User: A tryptophan sits on a helix beside a beta strand in my target, F-box/FBD/LRR-repeat protein At5g56420-like isoform X1. What does this site want from a 64-residue minibinder?

Target: MVEAHLDILHNDIKYIGWVPHLLHALRETKFLALKGYTALCLFSAPAFEFHRLLNLELDVPCFNTNFLLNFLHNSHVLETLVIHDISRDKYFRPLEYDGTAPPTMVPNCVTSHLKSFEFRGYEDSAGEREFIAYLLQRGLALKTVTIHLKYVFNQETKYDIVSELSAIPRGSATCQLNFIDQNAVEHGMNSH

Starting binder: MSEDRTRVRLYLRGPRADLEAVLDLVLRLADEIPGLDVDINVNGRIVRFRNSKLDAERTYEIVD

Structure prediction before any mutation:
Amino acid sequence: MVEAHLDILHNDIKYIGWVPHLLHALRETKFLALKGYTALCLFSAPAFEFHRLLNLELDVPCFNTNFLLNFLHNSHVLETLVIHDISRDKYFRPLEYDGTAPPTMVPNCVTSHLKSFEFRGYEDSAGEREFIAYLLQRGLALKTVTIHLKYVFNQETKYDIVSELSAIPRGSATCQLNFIDQNAVEHGMNSH
Amino acid sequence: MSEDRTRVRLYLRGPRADLEAVLDLVLRLADEIPGLDVDINVNGRIVRFRNSKLDAERTYEIVD
């Protein structure tokens, strides 16, 4: 049983060449977390297959649906997916994703294995909504989907997001869609 | 003042052979990244590589 967490703390793409080699050495892991800027190093890399990966956590500094779908196509037995959209870095310049267009068939893990999906840092972008809609509609084994709402959204915006996402048809009859409302106010203090 | 250093953190848990393969790979690739700082947590033990950025020489230190 192997667990691996990789964290590149700078937006410095000089690692693009060697990070894929490191991930290839980790291809048999059951748990993988790619934190910080690590996923960007894969935008120009060949695809890897993960035959035993059950849990994937991705920080995404540049949200890209094709990157995510290709990763899912290569993660054949994935049961738990956590996406953290960190693209709000105001000084970050997006890299182009160089991967091929994903296959048109639904990833095997999405139809057969994925039970839990969590989205953090939701920006309410069209790409994010389309990806969440895809998982809700195609995720036949999903039991829970959890969306974290940012404290910076006002209550009307939060209500609109909840209403829109709740209206998406679910391929899994037992799928529960949960929203976590993040508040930055410290409990027990009169600050602000 | 050390904002130019390259920071990578690894947390690895698993069989000894897999962990040794990853450490060997990091050592082989160290020449490609001047000024590399790698912190590796291997089954709870911390290993640190500190690569000199200025002289093309490398210093590796192991800390608890």

Advisor: The structures and outcomes here are all computed predictions, untested by experiment. At the start, the binder's first strand pairs with the target's strand through backbone hydrogen bonds, while binder Val8, Leu29 and Ile33 rest against that tryptophan, Trp18.

User: Suppose I introduce V8F into the binder. What happens to binding?

Advisor: Predicted binding stays put, so the start remains the current lead. Valine touches target Tyr15 and Trp18. The larger phenylalanine leaves Tyr15 and adds target Leu6, Asp7, Ile8 and Leu22, with no evident benefit.

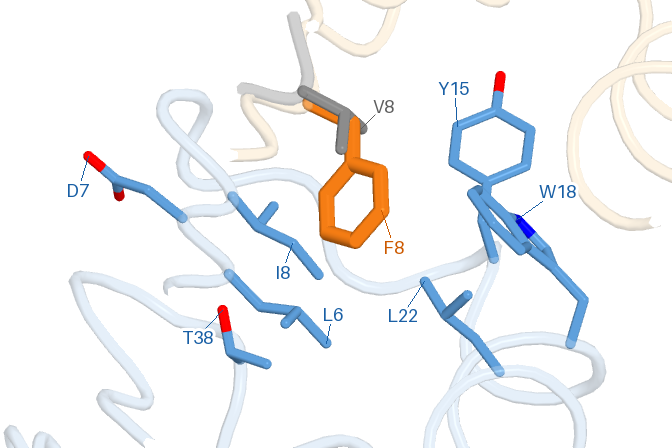
V8F near target Ile8, Tyr15 and Trp18, with the old side chain gray, the new one orange and target residues blue. Each close-up shows one of several predicted models, with close polar atoms joined by dashes; the text goes by what most predictions agree on, which may be fewer bonds.

User: Gain, loss or no change from L10W, Y11R and R13Y?

Advisor: A large predicted loss. In the current lead, these strand residues meet the target directly: Leu10 at Leu6 and Leu22, Tyr11 at Glu3 and His5, and Arg13 in a salt bridge with Glu3. The variant cannot be placed reliably. Crowding or losing that bridge could contribute, but no replacement is isolated.

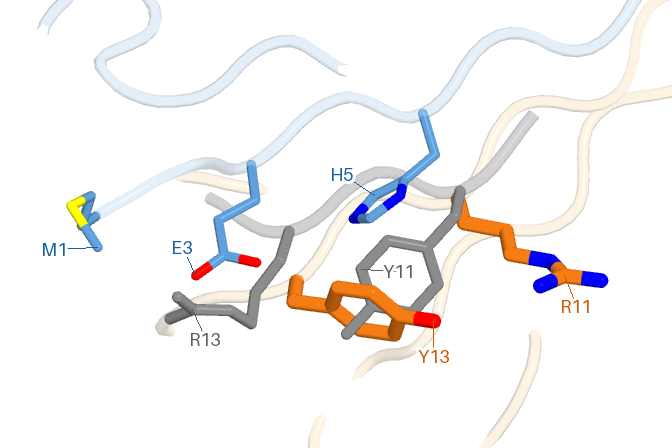
R13Y and Y11R beside target Met1, Glu3 and His5.

User: Determine whether binding rises after D18E.

Advisor: Yes, it is predicted to rise, and this variant becomes the current lead. Asp18, on the binder's first helix, has no steady target contact. Glutamate's extra carbon apparently supplies the reach to lie against target Met1 and hydrogen-bond to its backbone.

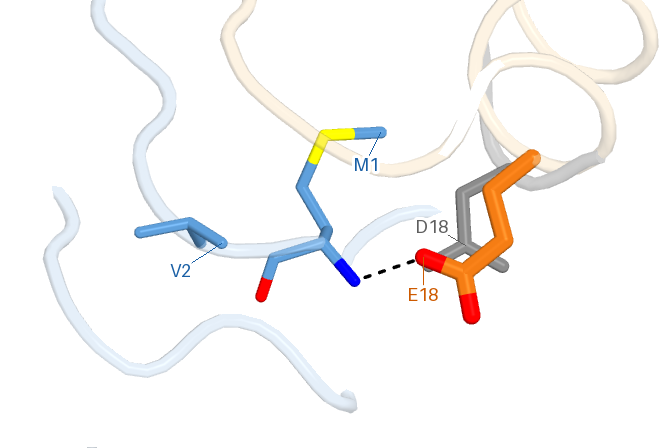
D18E beside target Met1 and Val2.

User: What happens if I add L36I?

Advisor: Modelled binding increases, so L36I joins D18E in the current lead. This second-strand position touches target Tyr15 and Trp18 either way, while binder Glu18 loses its packing against target Met1. Isoleucine branches nearer the backbone and may fit better, though the contacts don't explain the gain.

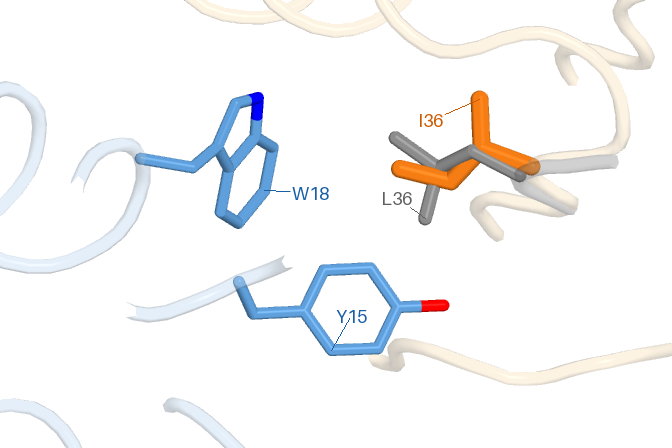
L36I beside target Tyr15 and Trp18.

User: Gain, loss or no change from L29S?

Advisor: A predicted loss. Leucine on the first helix lies against target Trp18, whereas the small, polar serine meets target His21. Binder Leu10 also leaves target Leu22, amid other rearrangements. Reduced nonpolar contact may be the cost in this background.

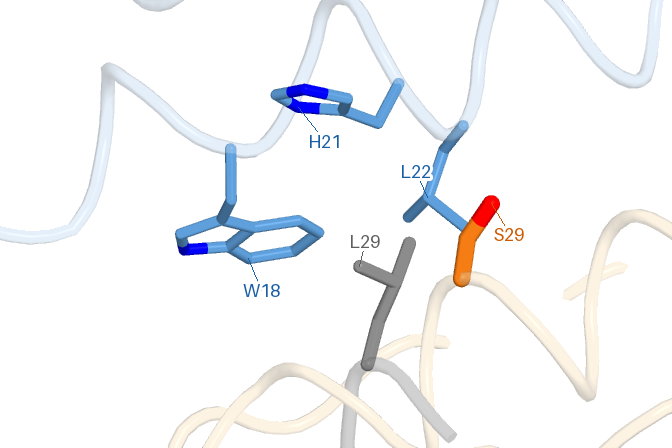
L29S near target Trp18, His21 and Leu22.

User: Does binding rise after V8N, Y11L and L25P?

Advisor: No, it stays about flat in the prediction. Binder Asn8 touches target Ile8 and hydrogen-bonds to target Leu9's backbone. Binder Leu11 keeps the backbone bond to target His5, and Pro25 gives up leucine's faint contacts. The binder shifts, losing some strand bonds and the salt bridge to target Asp7, perhaps offset by new packing elsewhere. The current lead stands.

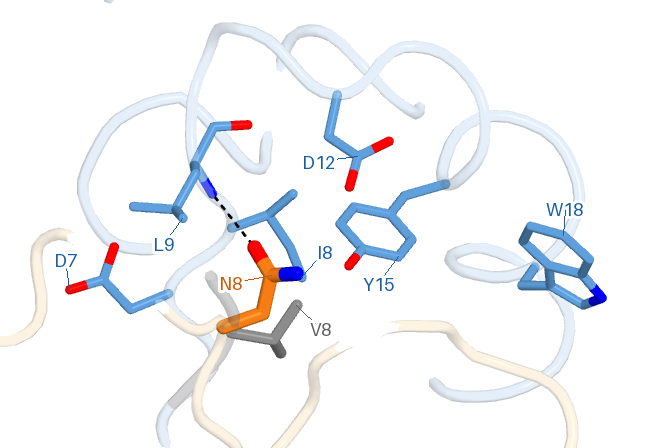
V8N near target Ile8, Leu9 and Trp18.

User: Say I introduce G14A. What happens?

Advisor: Predicted binding decreases. This loop glycine just grazes target Val2. Alanine meets target Met1, which binder Leu19 no longer touches. The loop may need glycine's small size or backbone freedom.

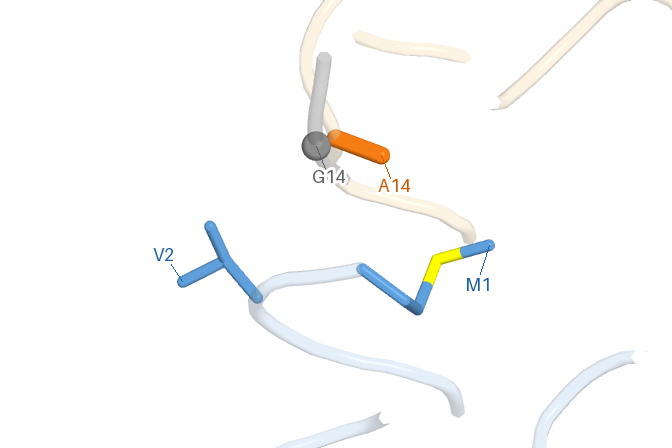
G14A beside target Met1 and Val2.

User: Gain, loss or no change from I33T?

Advisor: Essentially no predicted change, so it isn't kept. The loop isoleucine touches target Lys14, Tyr15 and Trp18. Threonine hydrogen-bonds to Trp18 instead, and binder Val8 leaves that ring. The polar bond may roughly repay the lost packing.

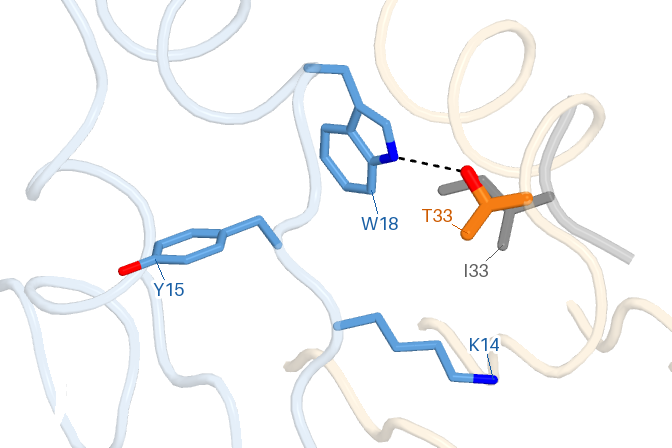
I33T beside target Lys14, Tyr15 and Trp18.

User: Determine whether binding rises after L12D.

Advisor: No, it is predicted to fall sharply. Binder Leu12, on the first strand, sits against target Ala4, and with aspartate no dependable bound arrangement emerges. Burying a charge in this nonpolar spot is probably costly.

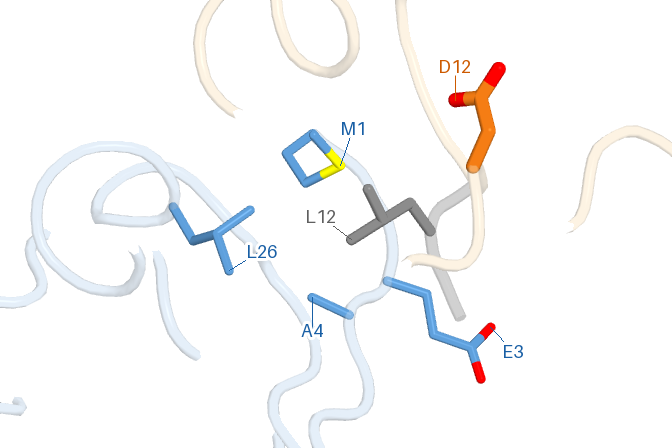
L12D laid onto the earlier design's pose, near target Met1, Glu3, Ala4 and Leu26.

User: What happens to binding with F49K?

Advisor: It is expected to stay put, and the current lead is unchanged. Neither side chain at this third-strand position makes lasting contact with the target.

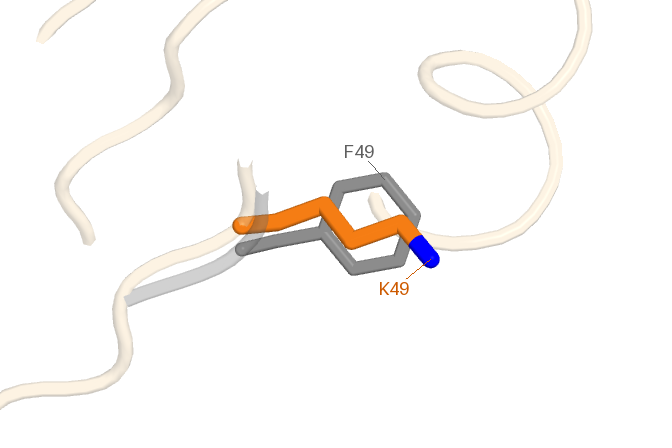
F49K, with no target residue close enough to draw.

User: Gain, loss or no change from R13M, P15K and V22L?

Advisor: A large computed loss. Binder Met13 keeps the backbone bond to target Glu3 but loses arginine's salt bridge there and its contacts with target Val2. Binder Lys15, like proline, only brushes the target. On the helix, binder Leu22 trades target Met1 for Val2 and Ala25. The missing charge pair is a plausible cause, but the effects cannot be separated.

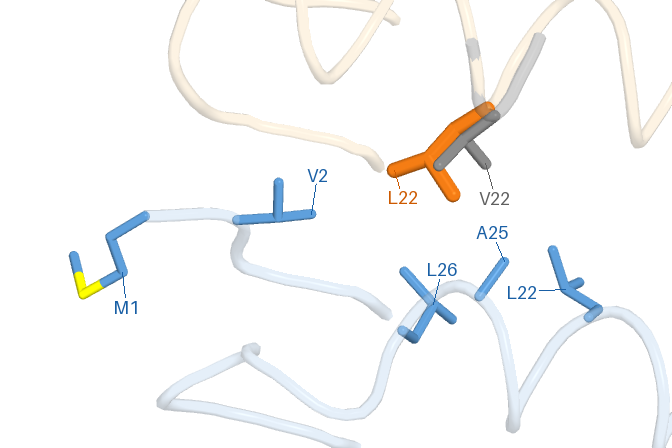
V22L near target Met1, Val2, Ala25 and Leu26.

User: Does binding rise after R9F?

Advisor: No, predicted binding stays flat, so arginine remains. Phenylalanine keeps the backbone bond to target Asp7 and lies against that residue in place of the salt bridge. This charge pair appears dispensable.

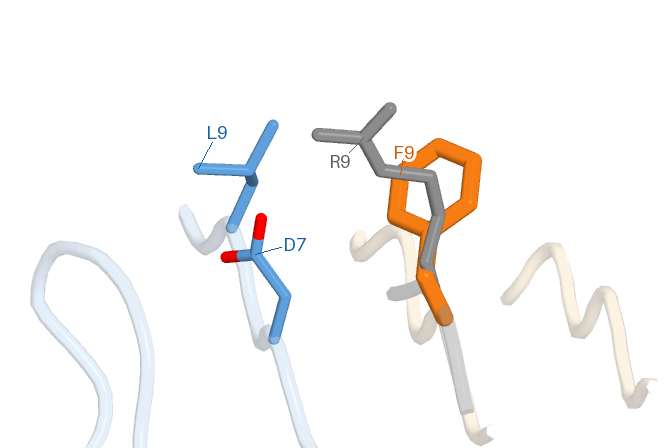
R9F beside target Asp7 and Leu9.

User: Suppose I combine L23R, L29S and I33T. What happens?

Advisor: Predicted binding increases, and all three enter the current lead. Helix position 23 has no steady target contact before or after. Binder Ser29 now stays against target Trp18, Thr33 swaps packing for a hydrogen bond to it, and binder Val26 gains contact with the ring. Alone, L29S is unfavorable and I33T neutral, so context seems to matter. L23R never appears alone, leaving the credit unassigned.

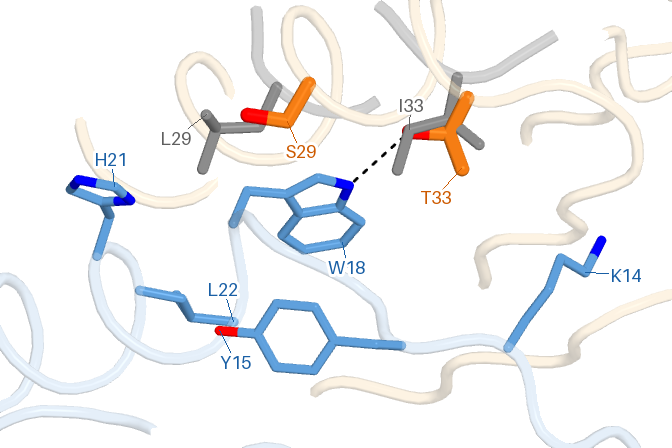
I33T and L29S near target Tyr15, Trp18 and His21.

User: Gain, loss or no change from G14A on this background?

Advisor: A large predicted loss. Glycine skims target Val2 and alanine skims Met1 as well, while binder Glu18 loses its packing against Met1. Contacts gained elsewhere don't rescue it, again suggesting that the loop needs glycine.

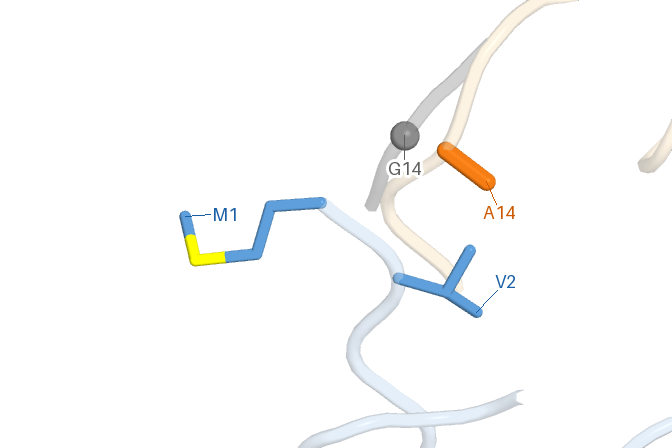
G14A near target Met1 and Val2.

User: Determine whether binding rises after R7M, Y11F and S29D.

Advisor: No, modelled binding stays flat, and none is kept. Binder Met7 retains the backbone bond to target Leu9 and adds packing there. Binder Phe11 preserves tyrosine's contacts with target Glu3 and His5, and binder Asp29 still touches target Trp18. The largely intact interface fits the outcome.

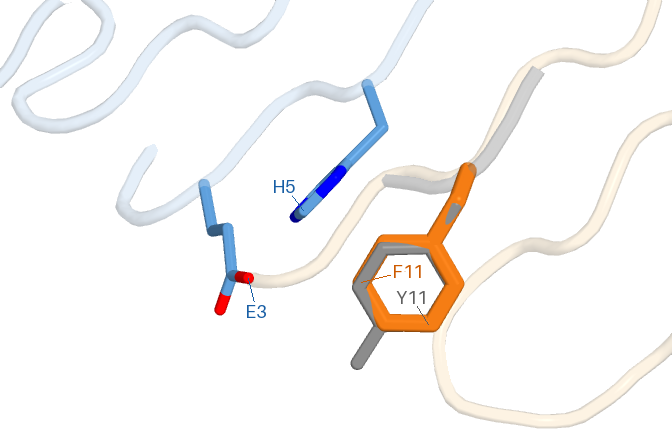
Y11F beside target Glu3 and His5.

User: What happens if I introduce E32R?

Advisor: Predicted binding stays put, so the current lead holds. This helix position has no steady target contact with either charge, probably explaining why the reversal matters little.

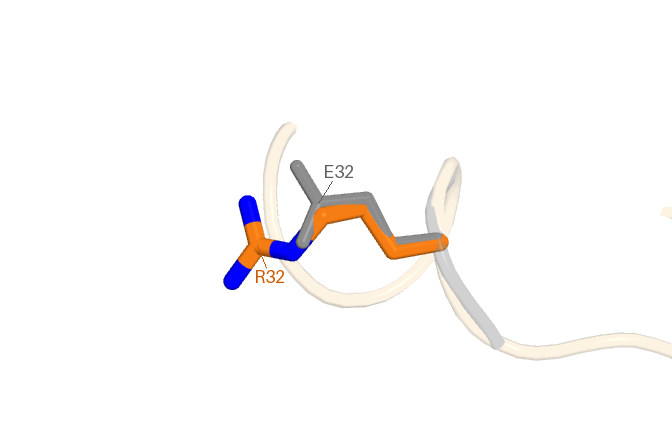
E32R, with no target residue near enough to show.

User: Which design is best overall?

Advisor: The one carrying D18E, L23R, L29S, I33T and L36I. It is predicted to bind far better than the start, with a confidently modelled interface.

Final binder: MSEDRTRVRLYLRGPRAELEAVRDLVLRSADETPGIDVDINVNGRIVRFRNSKLDAERTYEIVD

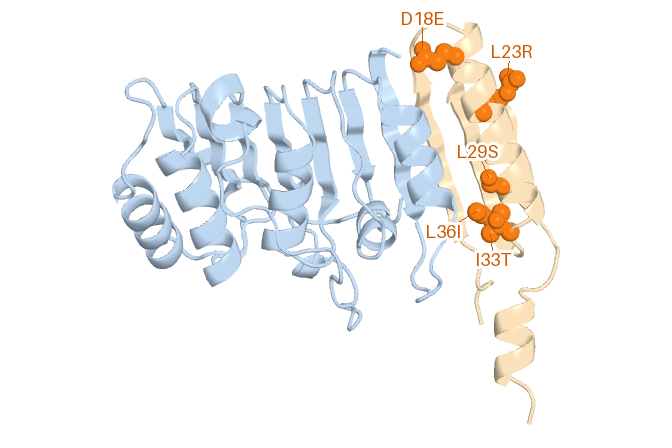
The whole final complex, with the target pale blue, the binder pale orange and side chains that differ from the start as orange spheres.

User: So what does this target want?

Advisor: The predictions favor a binder strand whose positions 7, 9, 11 and 13 pair with the target backbone from Val2 to Leu9. The first three tolerate other side chains. Arg13, which bridges to target Glu3, and nonpolar Leu10, against target Leu6, seem worth keeping, though they change only in groups. Position 12 appears to need a nonpolar side chain against target Ala4.

Near target Met1, the predictions favor glutamate's reach at binder position 18 and glycine at 14. Around target Trp18, they favor nonpolar Ile36 and Val26 from the binder, with small, polar Ser29 and Thr33 as a set alongside Arg23.

They argue against aspartate at 12, alanine at 14, L29S alone and both combinations that remove Arg13. The replacements at 32 and 49, away from the interface, bring no predicted benefit.